Tuning a minibinder against a Pseudomonas TetR-type protein

The target is an HTH tetR-type domain-containing protein from Pseudomonas, or possibly one domain of it.

Target sequence: MRVLSPSAEKICLVAVEQFAESGYDAASLNDIAVAVGMRKPSLYAHFSGKVDLFEAVFERAIEAERLYVEGCFAGDGGLPGALYAQQLSERFLESAHLRFLLRAAFFPPADLRPLVSSGFEGYLARMGEVFGKALEQQFPTLDGEKRELFVDAYLGVIDSLIVELIYAGQAAYERRLRAMWTIFAASLRAAV

Starting binder sequence: DDEDEFERAFRRRQAQYAAAFAEVIAILILALDPDGDLEATFYYFYDEHGDLSGVELVVTRRRR

Structure prediction before any mutation:
């Protein structure tokens, strides 16, 4: 991840709000500079253009949401993965990083598709790794093939919930979570 | 092109997750069938690129 000065980090924090709300194409470096309280030339001293700023913001959004996932699993007192699945809709409302990350994943800027695809796949892969470790710790008799299967199924649950956040909203999310988690949790308990 | 590769990667991931979910459902179904009356069969479908594109789970009563 690119190392930034405190001023550049502040630019990223303001920029993520703009990208999340307006999208890449509509976001303006001038509006971001104004929102930061900085003159436009000072912003250009940190970032050469909107692509450069997007890349830095995207890396930070990935990091922020990765840490959130890890925190949910570290504090999880129930069946592995339940806390994150329950909290994701509230996180979406509270985190511009998550809203930006998901908007980018579903509506990537044309010239940034490889960056976005790779970053989002890495985010899902890390989530699967953390979930798999939680399964291994809580259910050490679950064999590796079944553990890999449940990792992919869990990622399927999360990916489906993300679709509801992007396209439908909180009520649809909760309905989908209830249906899919009931089946997923019962299947996992039957396998252990 | 980049759009085609992005779309293929997205579809491939979706198919992989759907297949995994079908397989865990079968675990539950068979666990609810202690007498072994049911049989689960999976059919995997592939697109023109050789990527997984779908899965079908068929549950039938086992013949005696």
């Amino acid at each position: 991840m690119r190392v930034l000065s405190p001023s550049a980090e502040k630019i990223c924090l303001v920029a993520v709000e703009q990208f999340a709300e307006s999208g890449y194409d509509a976001a303006s470096l001038n509006d971001i500079a104004v929102a930061v309280g900085m003159r436009k030339p000072s912003l250009y001293a940190h970032f050469s253009g909107k692509v450069d700023l997007f890349e830095a913001v995207f890396e930070r959004a990935i990091e922020a949401e990765r840490l959130y996932v890890e925190g949910c699993f570290a504090g999880d007192g129930g069946l592995p993965g339940a806390l994150y699945a329950q909290q994701l809709s509230e996180r979406f409302l509270e985190s511009a990083h998550l809203r930006f990350l998901l908007r980018a994943a579903f509506f990537p800027p044309a010239d940034l598709r490889p960056l976005v695809s790779s970053g989002f796949e890495g985010y899902l892969a890390r989530m699967g790794e953390v979930f798999g470790k939680a399964l291994e710790q809580q259910f050490p008799t679950l064999d590796g093939e079944k553990r890999e299967l449940f990792v992919d199924a869990y990622l399927g649950v999360i990916d489906s919930l993300i679709v509801e956040l992007i396209y439908a909203g909180q009520a649809a999310y909760e309905r989908r979570l209830r249906a899919m988690w009931t089946i997923f949790a019962a299947s996992l308990r039957a396998a252990v | 092109d980049d759009e085609d590769e992005f779309e293929r990667a997205f579809r491939r991931r979706q198919a992989q997750y759907a297949a995994a979910f079908a397989e865990v459902i079968a675990i539950l179904i068979l666990a609810l069938d202690p007498d072994g009356d049911l049989e689960a069969t999976f059919y995997y479908f592939y697109d023109e690129h050789g990527d997984l594109s779908g899965v079908e789970l068929v549950v039938t009563r086992r013949r005696r």

All structures and effects on binding described here are computed predictions, not laboratory measurements.

What happens when the starting binder takes Glu7→Leu + Phe21→Trp? Both positions lie in its first helix, where Glu7 has no lasting contact with the target and Phe21 rests against the target's Val157, Met180 and Ile183.

Predicted affinity increases, and both mutations are carried forward. Trp21 keeps the old partners, adds the target's Ala153 and Phe184, and hydrogen bonds to the Ala153 backbone, while packing shifts around binder residues 17, 24 and 27. The larger ring probably fills this hydrophobic patch better, and it offers an NH donor that phenylalanine lacks. Leu7 finds no steady partner, so Trp21 is the likelier cause, though this variant does not separate them.

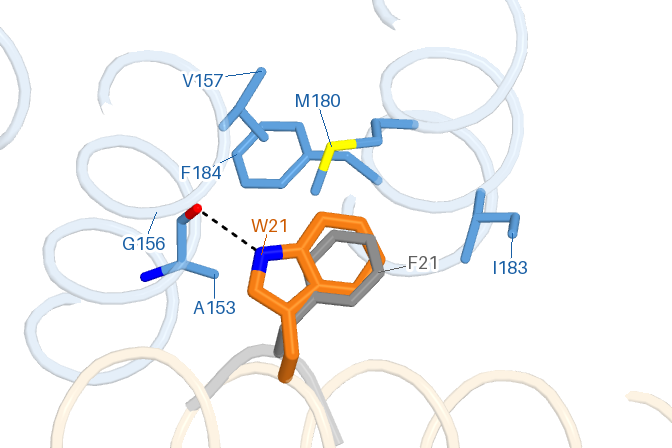
Phe21→Trp, with the old side chain in gray, the new one in orange, and target residues Ala153, Gly156, Val157, Met180, Ile183 and Phe184 in blue. Only one of the repeated predictions is pictured each time, with dashes for its possible hydrogen bonds; the description keeps to bonds found in a majority of the models.

How does Gln14→His + Ala31→Leu compare with the best design so far? On the same helix, Gln14 hydrogen bonds to the target's Asp159, and Ala31 only grazes the target's Ala190.

This variant is predicted to bind worse and is dropped. His14 keeps the hydrogen bond and also packs against Asp159, while Leu31 settles onto Ala190. These contacts do not explain the loss, a reminder that more contact need not mean a better design.

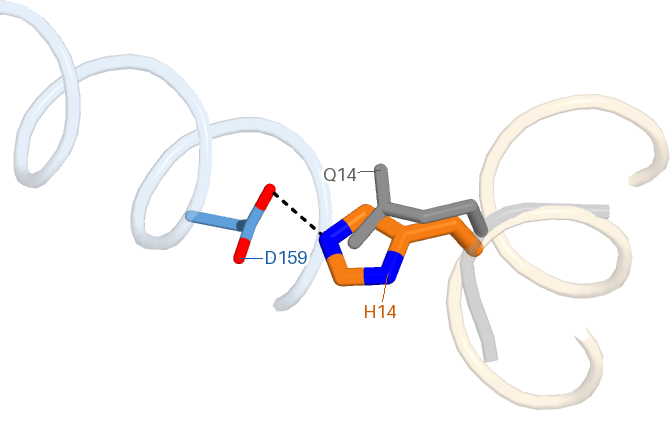
Gln14→His beside the target's Asp159.

What does Gln16→Phe + Trp21→Phe do? The binder's Gln16 touches and hydrogen bonds to the target's Asp152, while Trp21 sits in the hydrophobic patch, bonded to the target's Ala153 backbone.

The calculation disfavors the pair, so neither is kept. Phe16 still touches Asp152 but has no hydrogen bond, and Phe21 loses Ala153 altogether. Elsewhere, the binder's Phe10 and Val24 gain contacts and Ile27 loses some. The missing hydrogen bonds are a plausible cause, but either mutation could be responsible.

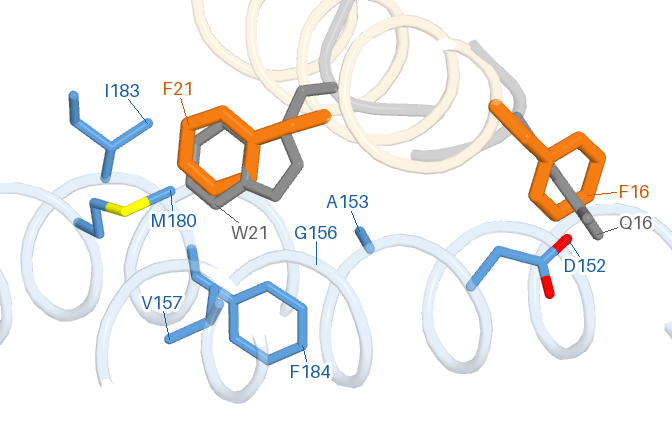
Trp21→Phe and Gln16→Phe, with target residues including Asp152, Ala153, Val157, Met180 and Phe184.

What about Ala20→Val + Glu23→Asp + Ala31→Val, all in the first helix? Ala20 lies against the target's Asp152 and Ala153, Glu23 leans on its Leu149, and Ala31 brushes its Ala190.

Predicted affinity is far lower, and the variant is discarded. It cannot be placed reliably on the target, so there are no new contacts to read. Perhaps the branched valine is too bulky at position 20. Valine and aspartate also favor helices less than the residues they replace, but both explanations are guesses.

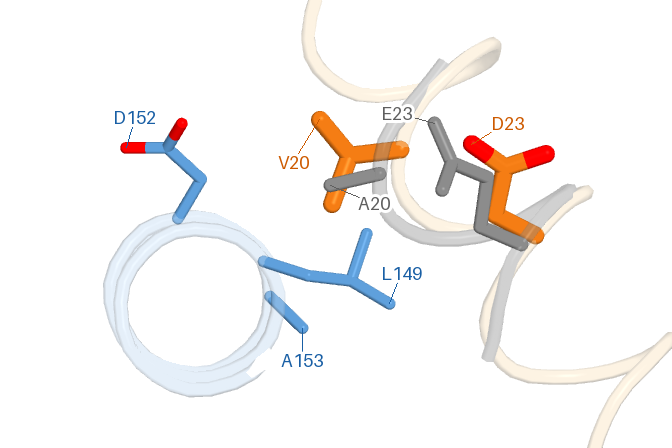
Ala20→Val and Glu23→Asp, with the target's Leu149, Asp152 and Ala153.

How does the binder respond to Asp4→Thr + Arg13→Lys + Leu28→Ile? Asp4 is in a loop with no stable target partner. In the helix, Arg13 touches the target's Leu124, and Leu28 touches its Ala186 and Ser187.

Predicted binding is reduced, and the best design so far stands. Thr4 stays unengaged, Lys13 still meets Leu124, and Ile28 keeps its partners and adds the target's Ile183. No cause is evident in these contacts, and the loss cannot be assigned to one mutation.

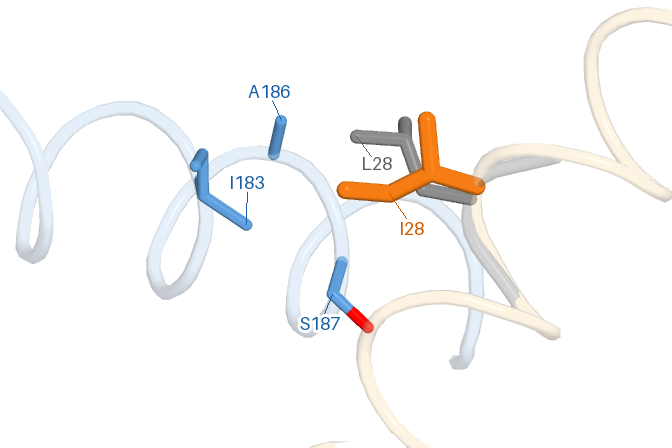
Leu28→Ile near the target's Ile183, Ala186 and Ser187.

What follows from Phe6→Asn + Leu28→Phe? Near the start of the helix, Phe6 nestles against the target's Pro108, Arg113 and Ser117. Toward the other end, Leu28 covers the target's Ala186 and Ser187.

Predicted affinity decreases, so these mutations are left behind. Asn6 only skims the target's Arg113, Pro114 and Ser117. Phe28 meets the target's Ile183 and Ala186 and has a backbone hydrogen bond to Ser187, while the binder's Ile27 loses the target's Lys146. A small polar amide probably cannot replace the broad ring at position 6, although the added bulk at 28 may also matter.

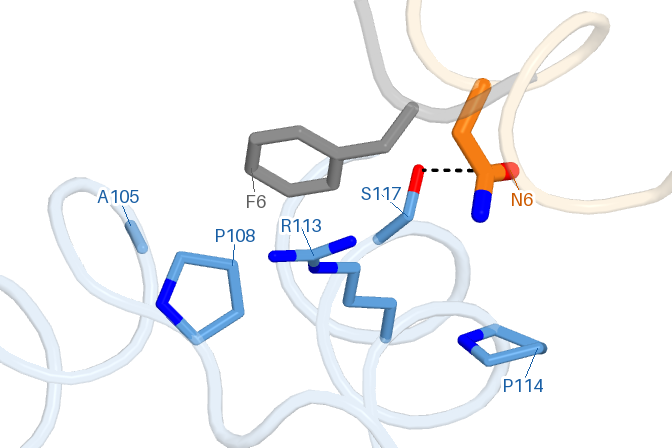
Phe6→Asn, with the target's Ala105, Pro108, Arg113, Pro114 and Ser117.

Where does Gln16→Arg + Val24→Ile + Ala31→Ser lead? Gln16 hydrogen bonds to the target's Asp152. Val24 touches the target's Phe150 and has a backbone hydrogen bond to its Ser187, and Ala31 just reaches its Ala190.

This variant is predicted to bind better and becomes the best design so far. Arg16 forms a salt bridge with Asp152. Ile24 keeps the hydrogen bond and packs against the target's Leu149, Phe150, Ala153, Phe184 and Ser187, while Ser31 remains marginal. The binder's Arg13 also gains packing against the target's Glu121, and Ile27 trades the target's Ser187 for Ala190 and Ala191. Both the charge pairing and a slightly larger hydrophobic side chain plausibly help, but neither is tested alone.

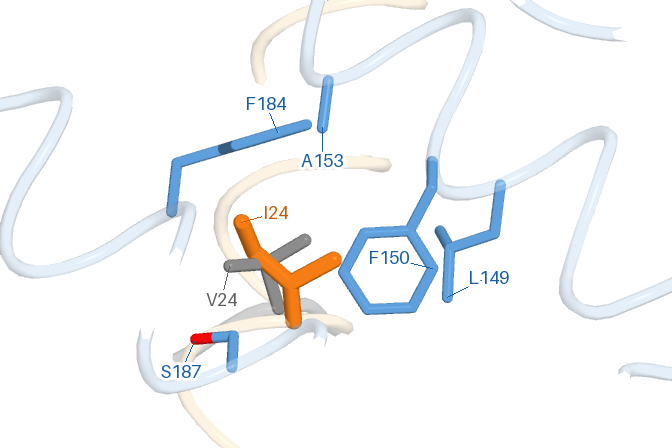
Val24→Ile among the target's Leu149, Phe150, Ala153, Phe184 and Ser187.

What is the effect of Asp4→Glu + Pro34→Glu + Ala40→Pro? Asp4 and Pro34 are in binder loops and Ala40 is in the first strand, and none holds a contact with the target.

Predicted binding is essentially unchanged, and the variant is not adopted. The new residues do not engage the target either. The binder's Arg13 stops packing against the target's Glu121, apparently at little cost.

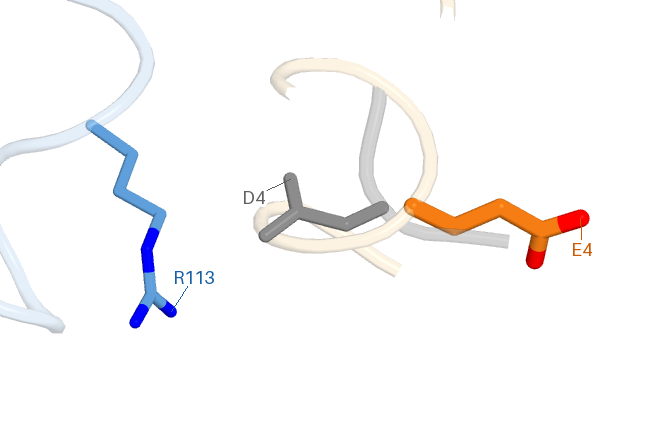
Asp4→Glu, with the target's Arg113.

How does Pro34→Glu + Arg61→Pro fare? Arg61, in the binder's second strand, lacks a regular target partner, as does Pro34.

Predicted affinity stays about level, so nothing is carried forward. Neither replacement gains a contact. Proline often disrupts strands, but any such cost does not show in this comparison.

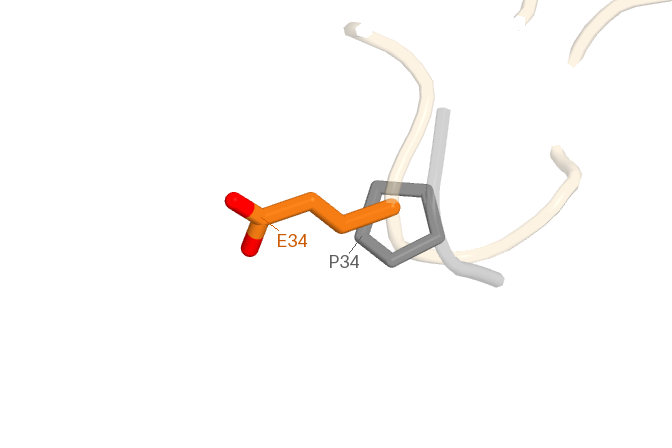
Pro34→Glu, with no target residue close enough to draw.

What comes of Ala40→Pro + Phe42→Val? Both positions belong to the binder's first strand and have no sustained contact with the target.

The calculation shows no clear preference, and the best design so far is retained. Pro40 and Val42 remain outside the interface, which probably explains the result. The binder's Arg13 again loses its packing against the target's Glu121.

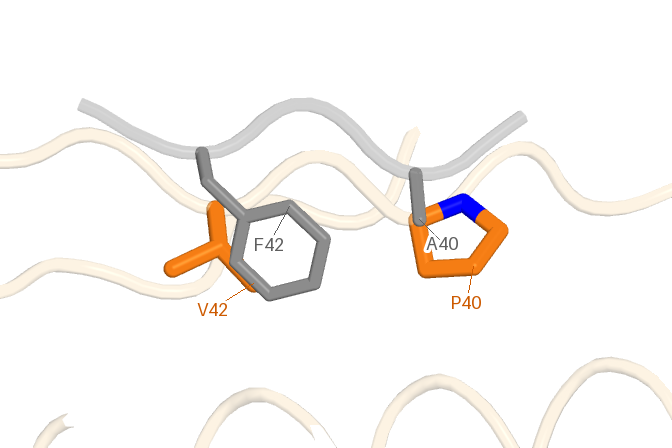
Ala40→Pro and Phe42→Val, with no target residue in drawing range.

What if both strands change, through Phe42→Val + Glu56→Arg? Neither Phe42 in the first nor Glu56 in the second engages the target.

The variant is predicted to bind about equally well and is set aside. Val42 and Arg56 find no target partners, so even the charge reversal seems too remote to matter.

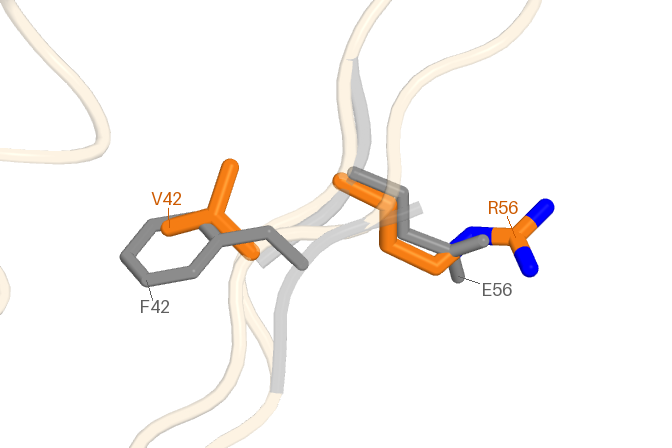
Phe42→Val and Glu56→Arg, too far from the target for any of its residues to appear.

How does the combination Phe42→Val + Glu56→Arg + Arg61→Pro behave? In the best design so far, all three strand residues are outside the interface.

Predicted affinity is much the same, and the mutations are not kept. None creates a contact, and packing between the binder's Arg13 and the target's Glu121 lapses. These strand positions appear to contribute little to recognition.

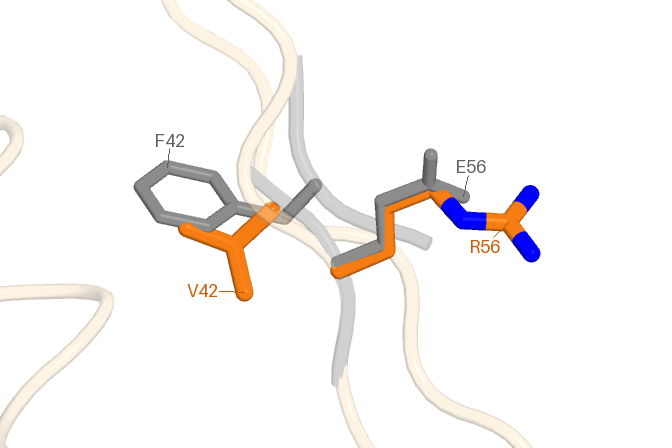
Phe42→Val and Glu56→Arg in this variant, with no target residue near enough to show.

What results from Pro34→Glu + His49→Tyr + Glu56→Arg? His49, like Pro34, occupies a binder loop, and none of the three has a persistent target contact.

Predicted binding hardly moves, leaving the best design so far in place. The replacements gain no partners, so the tyrosine presumably has no target surface to work with.

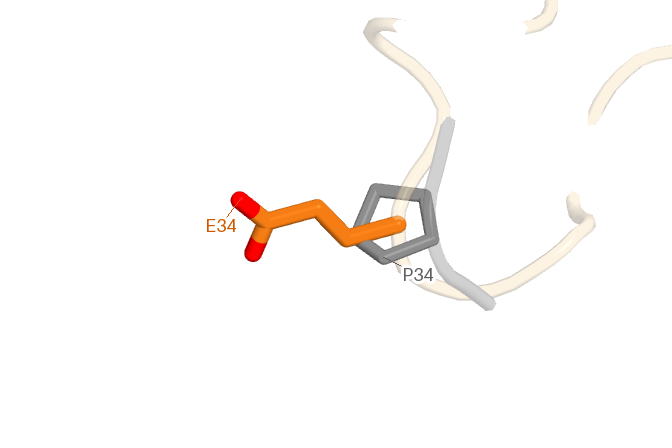
Pro34→Glu in this variant, with no target residue nearby to draw.

What does the calculation make of Asp4→Gly + Phe6→Tyr + Ile27→Val? The loop residue Asp4 is unengaged. In the helix, Phe6 meets the target's Pro108, Arg113 and Ser117, and Ile27 meets its Lys146, Phe150, Ala190 and Ala191.

Predicted affinity is about the same, and the variant is not taken up. Tyr6 keeps the ring's contacts, adds the target's Val116 and hydrogen bonds to its Ala105 backbone. Val27 retains only Ala191, Gly4 has no partner, and the binder's Arg13 no longer packs against the target's Glu121. A gain at 6 may offset a loss at 27, or both may matter little.

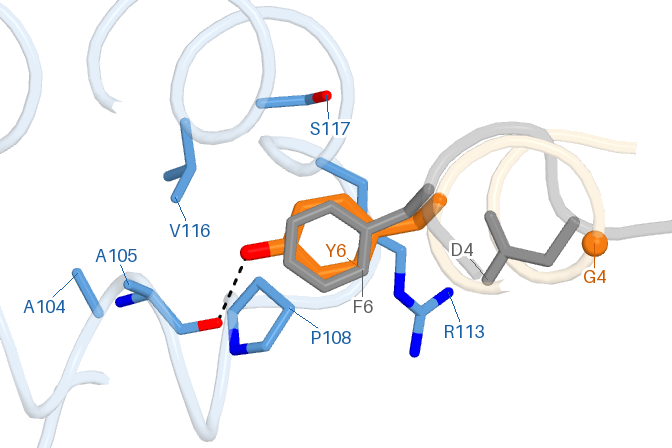
Phe6→Tyr and Asp4→Gly, with target residues including Ala105, Pro108, Arg113, Val116 and Ser117.

How does Trp21→Val + Ile27→Tyr turn out? Trp21 spans the target's Ala153, Val157, Met180, Ile183 and Phe184, while Ile27 rests on its Lys146, Phe150, Ala190 and Ala191.

The calculation strongly disfavors this variant, and it is rejected. Val21 touches only Ala153, without the hydrogen bond, whereas Tyr27 keeps all its partners except Ala190. The binder's Ile25 picks up Ile183, but valine probably leaves much of the hydrophobic patch unfilled. A cost from Tyr27 cannot be excluded.

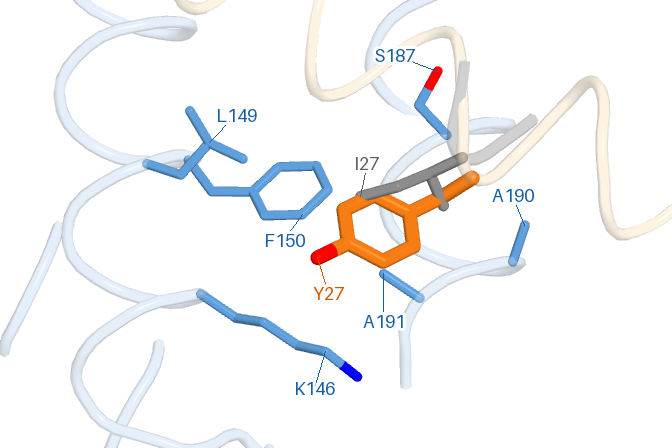
Ile27→Tyr, with the target's Lys146, Leu149, Phe150, Ser187, Ala190 and Ala191.

The best design overall carries Glu7→Leu + Gln16→Arg + Phe21→Trp + Val24→Ile + Ala31→Ser. It is predicted to bind far better than the starting binder, and its interface is modelled with confidence.

Final binder sequence: DDEDEFLRAFRRRQARYAAAWAEIIAILILSLDPDGDLEATFYYFYDEHGDLSGVELVVTRRRR

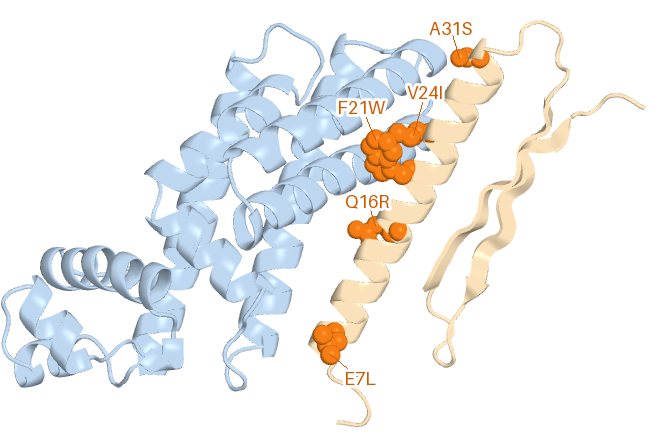
The final complex, with the target in pale blue, the binder in pale orange, and side chains that differ from the start as orange spheres.

Against this target, the predictions favor a binder helix with a hydrophobic center. Tryptophan at 21 covers the target's Val157, Met180, Ile183 and Phe184 and bonds to its Ala153 backbone. Isoleucine at 24 and 27 and leucine at 28 extend the packing around the target's Phe150 and Ser187, and a small alanine at 20 fits against its Asp152 and Ala153. Position 6 appears to suit an aromatic ring, phenylalanine or tyrosine, beside the target's Pro108.

The favored design also matches the target's acidic residues: binder Arg16 pairs with Asp152, Arg13 pairs with Glu121, and Gln14 hydrogen bonds to Asp159. The binder's Tyr17 packs between Asp152 and Asp159, though no variant tests it.

The predictions disfavor variants that shrink position 21, remove the ring at 6, replace Arg13, Gln14 or Leu28, or combine valine at 20 and 31 with aspartate at 23. Each warning rests on mutations made together. The loop and strand mutations tried offer no evident gain, so the predictions point to the contacting face of the helix as the place to work.